Side-chain swaps in a minibinder against MraZ

The target is the bacterial transcriptional regulator MraZ: MTAIIGQYEYTLDPKNRVVVPPSYRNALIGEKGAHFILAIGQDGCLRLFLPSQWDRLVSEARTLTQEVQDKEKARAARRYLFASAVEAPLDEQGRILVPSNLKEIAALKKDVVIVGAGTWMELWAQERWTKYHKSAAAPAFTDLSKDLDI

The starting minibinder is: DGEADLDEMIYKRFELAIMFDRLIGEGKMTAAEAKEYAEASIRADAFKYGYSEDFTQRVIDSIARMVDEIAAAQ

This is the structural model for those sequences.
Amino acid sequence: MTAIIGQYEYTLDPKNRVVVPPSYRNALIGEKGAHFILAIGQDGCLRLFLPSQWDRLVSEARTLTQEVQDKEKARAARRYLFASAVEAPLDEQGRILVPSNLKEIAALKKDVVIVGAGTWMELWAQERWTKYHKSAAAPAFTDLSKDLDI
Amino acid sequence: DGEADLDEMIYKRFELAIMFDRLIGEGKMTAAEAKEYAEASIRADAFKYGYSEDFTQRVIDSIARMVDEIAAAQ
């Protein structure tokens, strides 16, 4: 899978819909997916997954929980992860609906930023993205680039 | 507590899987290099967030197996 990159400054309309970047819409169509999956991300954002990415995440989650936690705690952790997730179908104008609970958790207002995080896309409140993610993300990228000569 | 640690490691494992699929498949990284990178990354998180050594080592071992599977699929 090609790395998912880019930063897109969009708006959340009055009905809580936001345009999905064209490359990501094309990826959904290309895998004949019926919908994206929108879930709670780390650091106060939301994450937008293709069905194939979501299936991979679920598979990795199952394997990790079986290998590092007892069965009851593993089952509870998987329920927590899945309870945050919703299907987010693409409408005719290339938009998805952000449910009110996820909008509140991510503090989304009119101005949103959608960023490619290499493995999925993230939806951020503009204010949170400018202040928080930029300062947190830069050191990790620099270290990876040095180690991998990229 | 333990659930929060596991949730963070689930996302970390997924991110590493995608990265290693690409880099090992492109010949830019060996399995040995991927395991070293993963261990360093997990131990940095363990230090930062206070994970137990037992949990940390189990995560490292699980990701090492994932790297071997990725390399074998090439």
């Amino acid at each position: 899978m090609t790395a998912i990159i880019g930063q897109y400054e969009y708006t959340l309309d009055p009905k809580n819909r936001v345009v999905v970047p064209p490359s990501y819409r094309n990826a959904l169509i290309g895998e004949k997916g019926a919908h994206f999956i929108l879930a709670i991300g780390q650091d106060g954002c939301l994450r937008l997954f293709l069905p194939s990415q979501w299936d991979r995440l679920v598979s990795e989650a199952r394997t990790l929980t079986q290998e590092v936690q007892d069965k009851e705690k593993a089952r509870a952790a998987r329920r927590y992860l899945f309870a945050s997730a919703v299907e987010a179908p693409l409408d005719e104008q290339g938009r998805i609906l952000v449910p009110s609970n996820l909008k509140e958790i991510a503090a989304l207002k009119k101005d949103v930023v959608i960023v490619g995080a290499g493995t999925w896309m993230e939806l951020w409140a503009q204010e949170r993205w400018t202040k928080y993610h930029k300062s947190a993300a830069a050191p990790a990228f620099t270290d990876l680039s040095k180690d991998l000569d990229i | 507590d333990g659930e929060a640690d596991l949730d963070e490691m689930i996302y970390k494992r997924f991110e590493l899987a995608i990265m290693f699929d690409r880099l090992i498949g492109e010949g830019k990284m060996t399995a040995a290099e991927a395991k070293e990178y993963a261990e360093a990354s997990i131990r940095a998180d363990a230090f930062k967030y206070g994970y137990s050594e037992d949990f940390t080592q189990r995560v490292i071992d699980s990701i090492a197996r994932m790297v071997d599977e990725i390399a074998a699929a090439q």

Nothing here was measured; the structures and all effects on binding are computed predictions.

For the D21A mutant, predicted affinity falls relative to the parent, here the starting design. The swap removes a carboxylate from binder helix 1. Neither version settles into a reliable pose, so contacts cannot explain the loss. Asp21 stays.

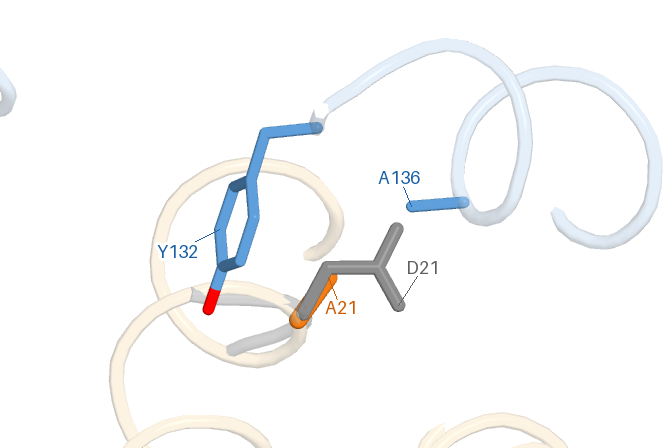
D21A with the old binder laid onto the new pose, showing the old side chain in gray, the new one in orange, and target Tyr132 and Ala136 in blue. Dashes in these pictures mark polar contacts in a single prediction; the text counts only contacts that most of the models share.

Relative to the parent, R13E is predicted to disfavor complex formation. It turns a positive charge on helix 1 negative, but the placement of both binders is again too uncertain to interpret. Arg13 is kept.

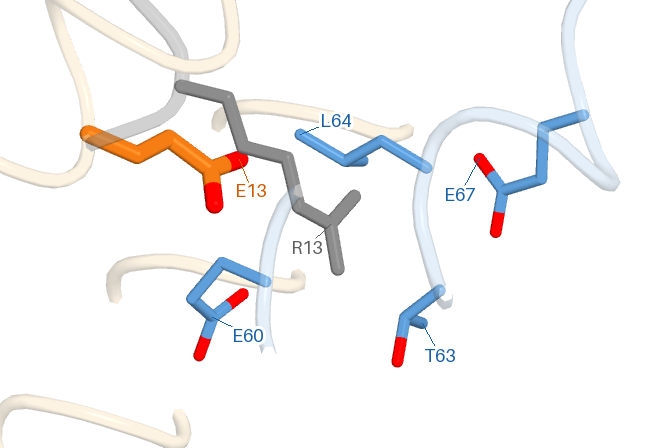
R13E with target Glu60, Thr63, Leu64 and Glu67.

Where D7I and A17S are made together, modelled affinity climbs sharply, and this mutant becomes the parent. Helix 1 now has a well-defined position. Its Ile7 rests against target Ala77 and Tyr80, while Ser17 lies against target Glu60 and hydrogen-bonds through its backbone to target Arg56. Isoleucine plausibly suits that nonpolar patch better than aspartate, which is costly to bury, but the two swaps cannot be judged separately.

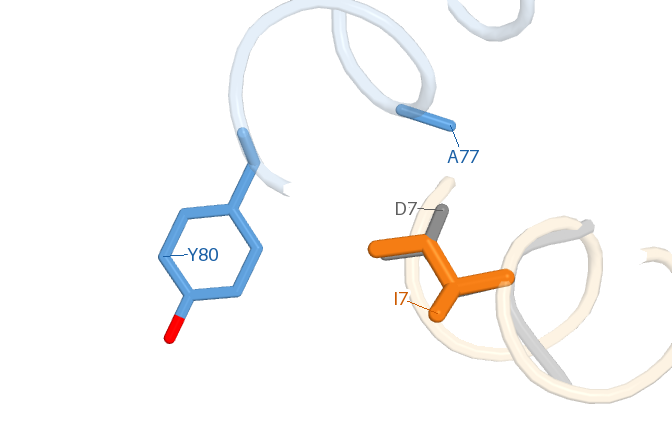
D7I with target Ala77 and Tyr80.

D1E likely leaves complex formation unaffected. The binder's N-terminal Asp1 only grazes target Lys73, and Glu1 makes a backbone hydrogen bond to it. A bond at a presumably mobile chain end may be worth little, and the parent stands.

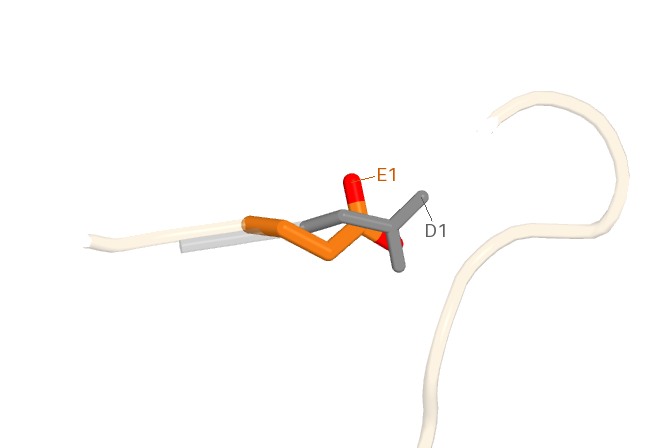
D1E, with no target residue near enough to draw.

The E3V mutant outperforms the parent in predicted binding and replaces it. Near the start of helix 1, Glu3 leans on target Ala76, whereas Val3 also reaches target Lys73 and Ala77. A compact hydrophobic group probably fits the alanine methyls and the lysine's aliphatic stem better, extending the patch that binder Ile7 covers.

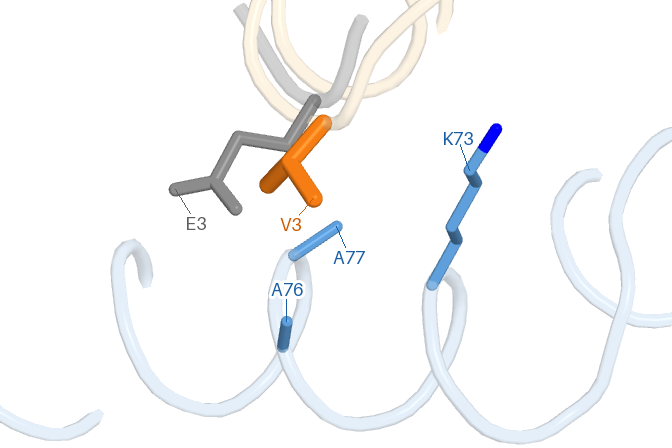
E3V with target Lys73, Ala76 and Ala77.

For the mutant combining F14L and S62M, computed affinity falls steeply. On helix 1, Phe14 sits among target Phe49, Gln53, Arg56, Leu57 and Trp120, and the smaller leucine loses Gln53. On helix 3, Met62 touches target Leu64 and Glu67 but gives up serine's hydrogen bond to Glu67. Binder Leu6 also leaves target Leu64 and Thr65, and binder Ile10 changes partners. Either swap could be responsible, and neither is kept.

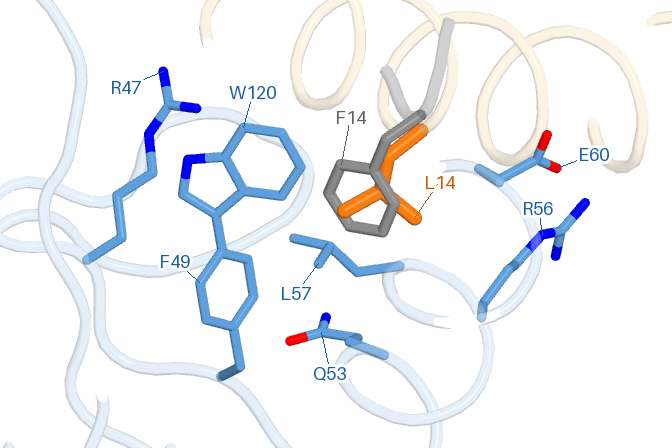
F14L with target Phe49, Gln53, Arg56, Leu57 and Trp120.

Compared with the parent, I10V seems to leave modelled complex formation unchanged. Ile10 on helix 1 contacts target Ala61 and Thr65; valine keeps Ala61 and trades Thr65 for Leu64 and Leu81. Binder Glu8 and Tyr11 lose some packing, so gains and losses may cancel. Ile10 remains.

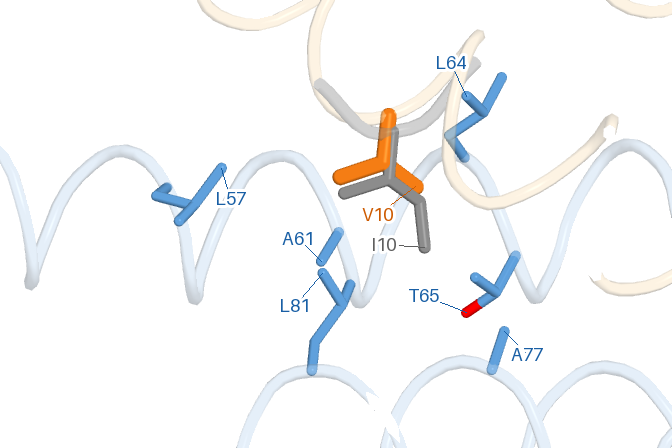
I10V with target Ala61, Leu64, Thr65 and Leu81.

With F14M, predicted affinity slips. Methionine keeps the ring's neighbors and adds target Glu60, while binder Ser17 loses its own contact with that glutamate. I suspect a rigid aromatic ring fills the site beside target Phe49 and Trp120 better than an aliphatic chain, which would also fit the leucine-containing mutant. Phe14 stays.

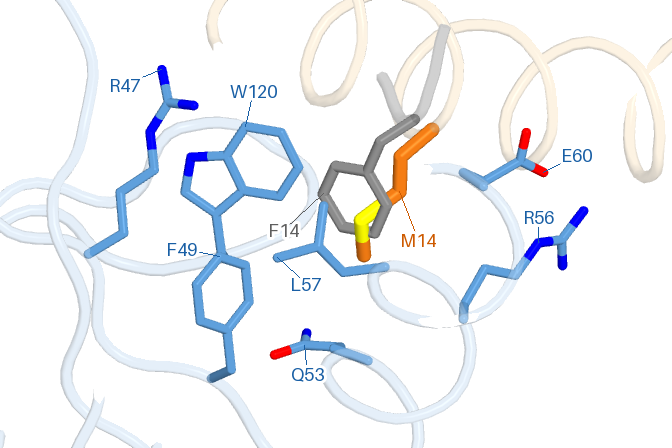
F14M with target Phe49, Arg56, Leu57, Glu60 and Trp120.

E8R is expected to favor complex formation and is carried forward. Glu8 on helix 1 hydrogen-bonds to target Gln42, which Arg8 merely brushes, so the local contacts do not explain the gain. Elsewhere, hydrogen bonds appear from binder Ser17 to target Arg56 and from binder Arg58 to the backbone of target Glu67, although some packing is lost. The benefit may be indirect.

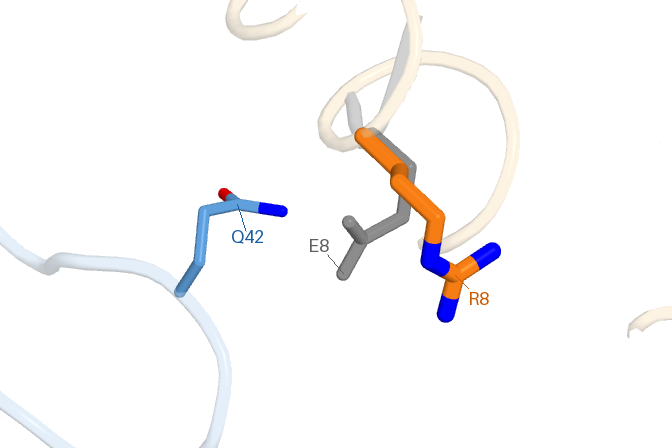
E8R with target Gln42.

Set against this parent, R58E does better in the predictions and is adopted. Both side chains reach from helix 3 to lie along target Val68 and Gln69, but the hydrogen bond to the target backbone moves from Glu67 to Gln69. Binder Phe55 loses touch with target Val68. Glutamate accepts hydrogen bonds where arginine donates them, and this stretch of backbone may accommodate an acceptor more comfortably.

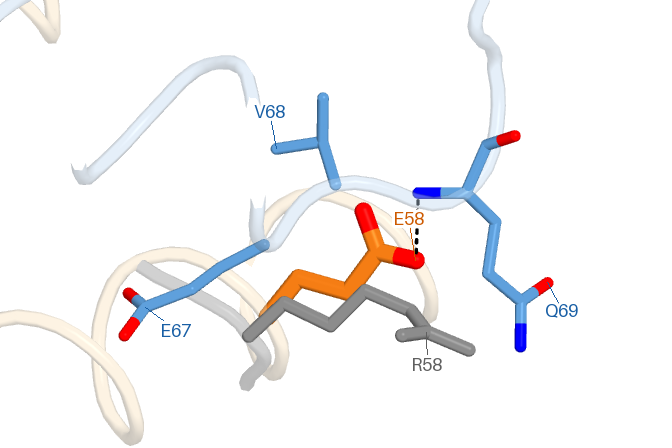
R58E with target Glu67, Val68 and Gln69.

For I7Y with S62R, predicted affinity drops far below the parent's. Binder Tyr7 hydrogen-bonds to the backbone of target Ile40 and Gly41 and trades target Ala77 for Leu81. Binder Arg62 forms a salt bridge with target Glu67, while binder Glu58 loses its packing on target Val68 and its bond to Gln69. Despite the new polar contacts, one or both larger side chains may unseat the helices. Both swaps are dropped.

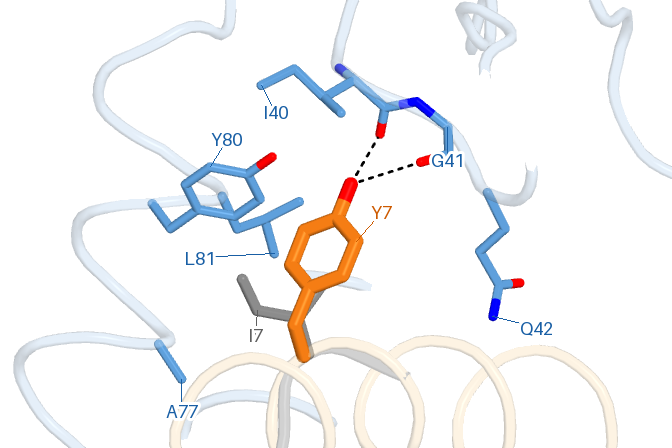
I7Y with target Ile40, Gly41, Ala77, Tyr80 and Leu81.

Relative to the parent, R8K with S62N is predicted to disfavor complex formation strongly. Binder Lys8, like the arginine, only skims target Gln42. Binder Asn62 still hydrogen-bonds to target Glu67 and adds Leu64, and binder Ile10 gains packing, so the contacts offer no clear cause. Methionine, arginine and asparagine at position 62 all accompany large losses, hinting that small size matters, but each comes with another swap. The parent is retained.

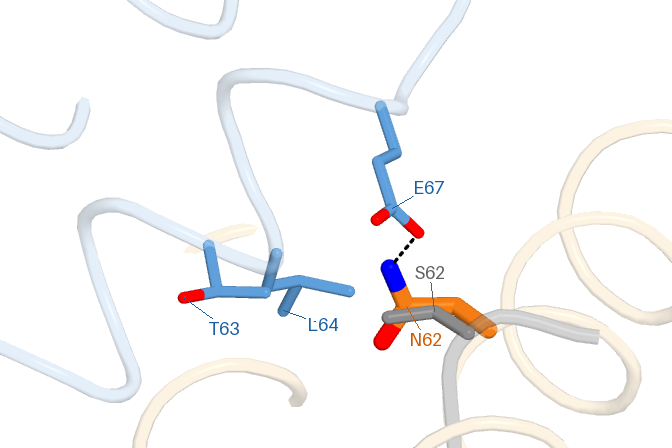
S62N with target Thr63, Leu64 and Glu67.

Where Y49R is made, computed affinity is about the same. Tyr49 on binder helix 2 hardly reaches target Asp43, whereas arginine forms a salt bridge with that loop residue. Such a pair may only repay the cost of shedding water and ordering the side chains. The swap is not taken up.

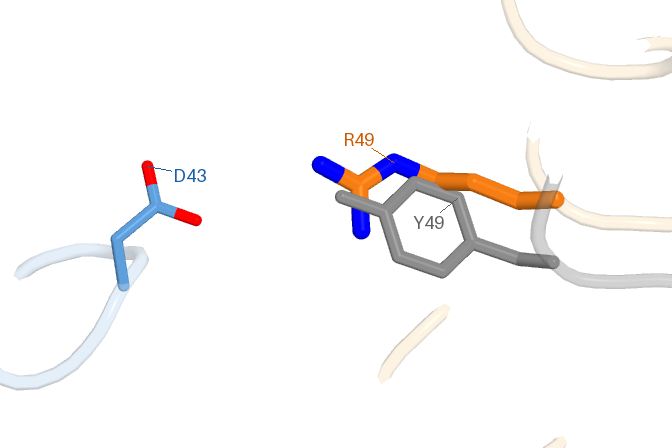
Y49R with target Asp43.

M9R with Y49L likely disfavors complex formation, by a wide predicted margin. Met9 on helix 1 just grazes target Leu64; arginine packs against it and pairs with target Glu67. Binder Leu49 makes no lasting contact. Meanwhile binder Leu6 loses target Val68 and Ala74, and binder Glu58 also loses Val68. That disturbed packing may outweigh the salt bridge, though I cannot assign it to either swap. Neither is kept.

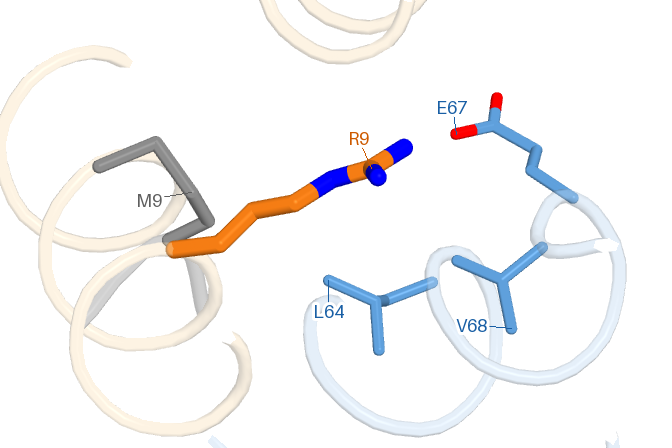
M9R with target Leu64, Glu67 and Val68.

The pair R65Y and M66K underperforms the parent in modelled binding and is set aside. On helix 3, Tyr65 forfeits arginine's salt bridge to target Glu67 and finds no stable partner. Lys66 bridges to target Glu60, which methionine scarcely touched. The new ion pair apparently does not make up for what is removed.

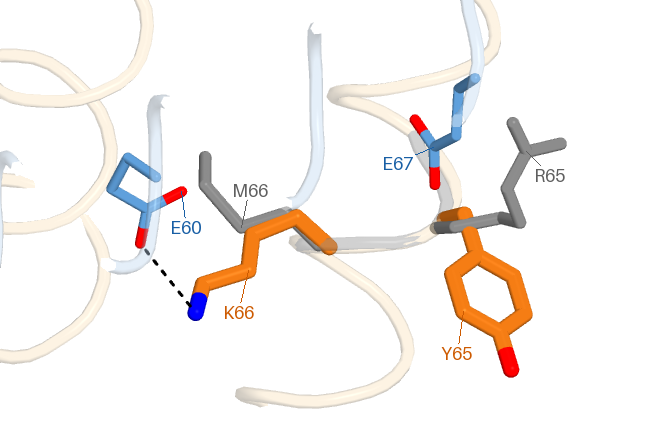
M66K and R65Y with target Glu60 and Glu67.

For the R13F mutant, predicted affinity falls a long way. Binder Arg13 lies against target Glu60 and Thr63 and forms a salt bridge with Glu60. Phenylalanine contacts target Glu60 and Leu64 but cannot balance the carboxylate. A need for positive charge here would also fit the earlier R13E result. Arg13 stays.

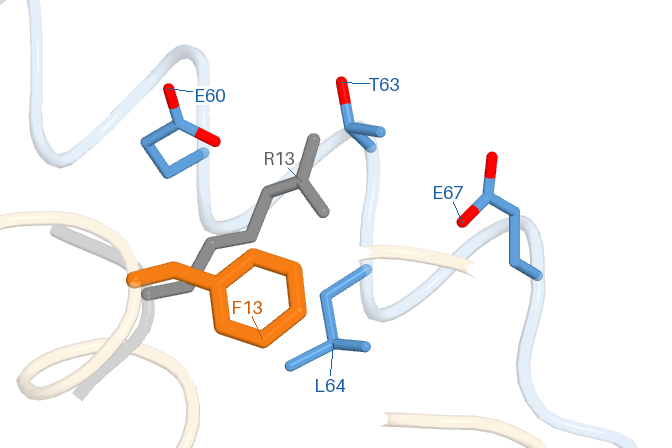
R13F with target Glu60, Thr63, Leu64 and Glu67.

Relative to the parent, Y37K with D54E seems to leave computed complex formation unaffected. Neither original residue holds a contact with the target. Lys37 on helix 2 now meets target Asp147 and Leu148, and Glu54 on helix 3 brushes target Gln69. These peripheral contacts appear to add little, and the parent stands.

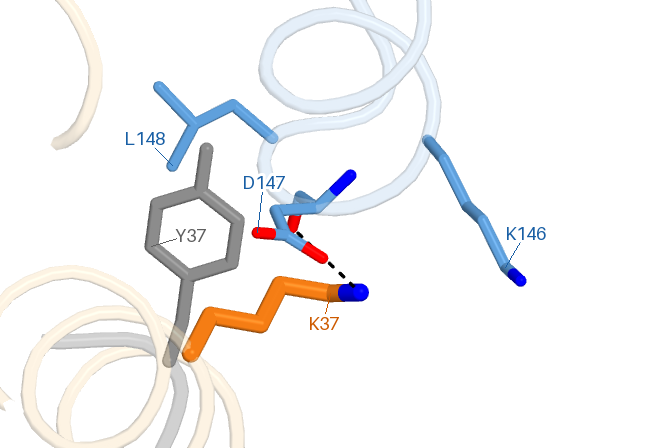
Y37K with target Lys146, Asp147 and Leu148.

The best design of the series carries E3V, D7I, E8R, A17S and R58E. It has a confidently modelled interface and is predicted to bind far better than the start. Its sequence is: DGVADLIRMIYKRFELSIMFDRLIGEGKMTAAEAKEYAEASIRADAFKYGYSEDFTQEVIDSIARMVDEIAAAQ

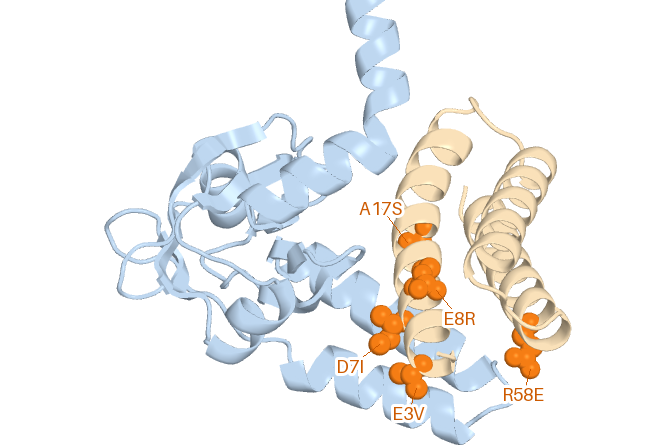
The whole final complex, with the target pale blue, the binder pale orange, and side chains that differ from the start as orange spheres.

The predictions favor a binder whose helix 1 carries most of the interface on a hydrophobic face. Aliphatic side chains at binder positions 3, 6, 7 and 10 cover the target surface around Ala61, Leu64, Ala77 and Tyr80, and position 10 tolerates valine as well as isoleucine. Binder Tyr11 and Phe14 set aromatic rings against target Phe49 and Leu57, with the tyrosine also bonding to the backbone of target Ile40. Binder Ile18 continues the face toward target Arg56 and Thr119.

Around that face, the models favor complementary charges: binder Arg13 against target Glu60, binder Glu15 against target Arg47, and binder Asp21, supported by Ser17, against target Arg56. Arginine is preferred over glutamate at binder position 8, for unclear reasons. Helix 3 does best with Glu58 at the backbone of target Gln69, and with the small Ser62 and positive Arg65 at target Glu67. The predictions argue against acidic residues at binder positions 3 and 13, removing the charge of Arg13 or Asp21, and replacing the Phe14 ring. More tentatively, since the evidence comes from paired swaps, they disfavor aspartate or tyrosine at 7 and larger side chains at 62. An added salt bridge is no assurance of better predicted binding, especially when existing contacts are lost with it.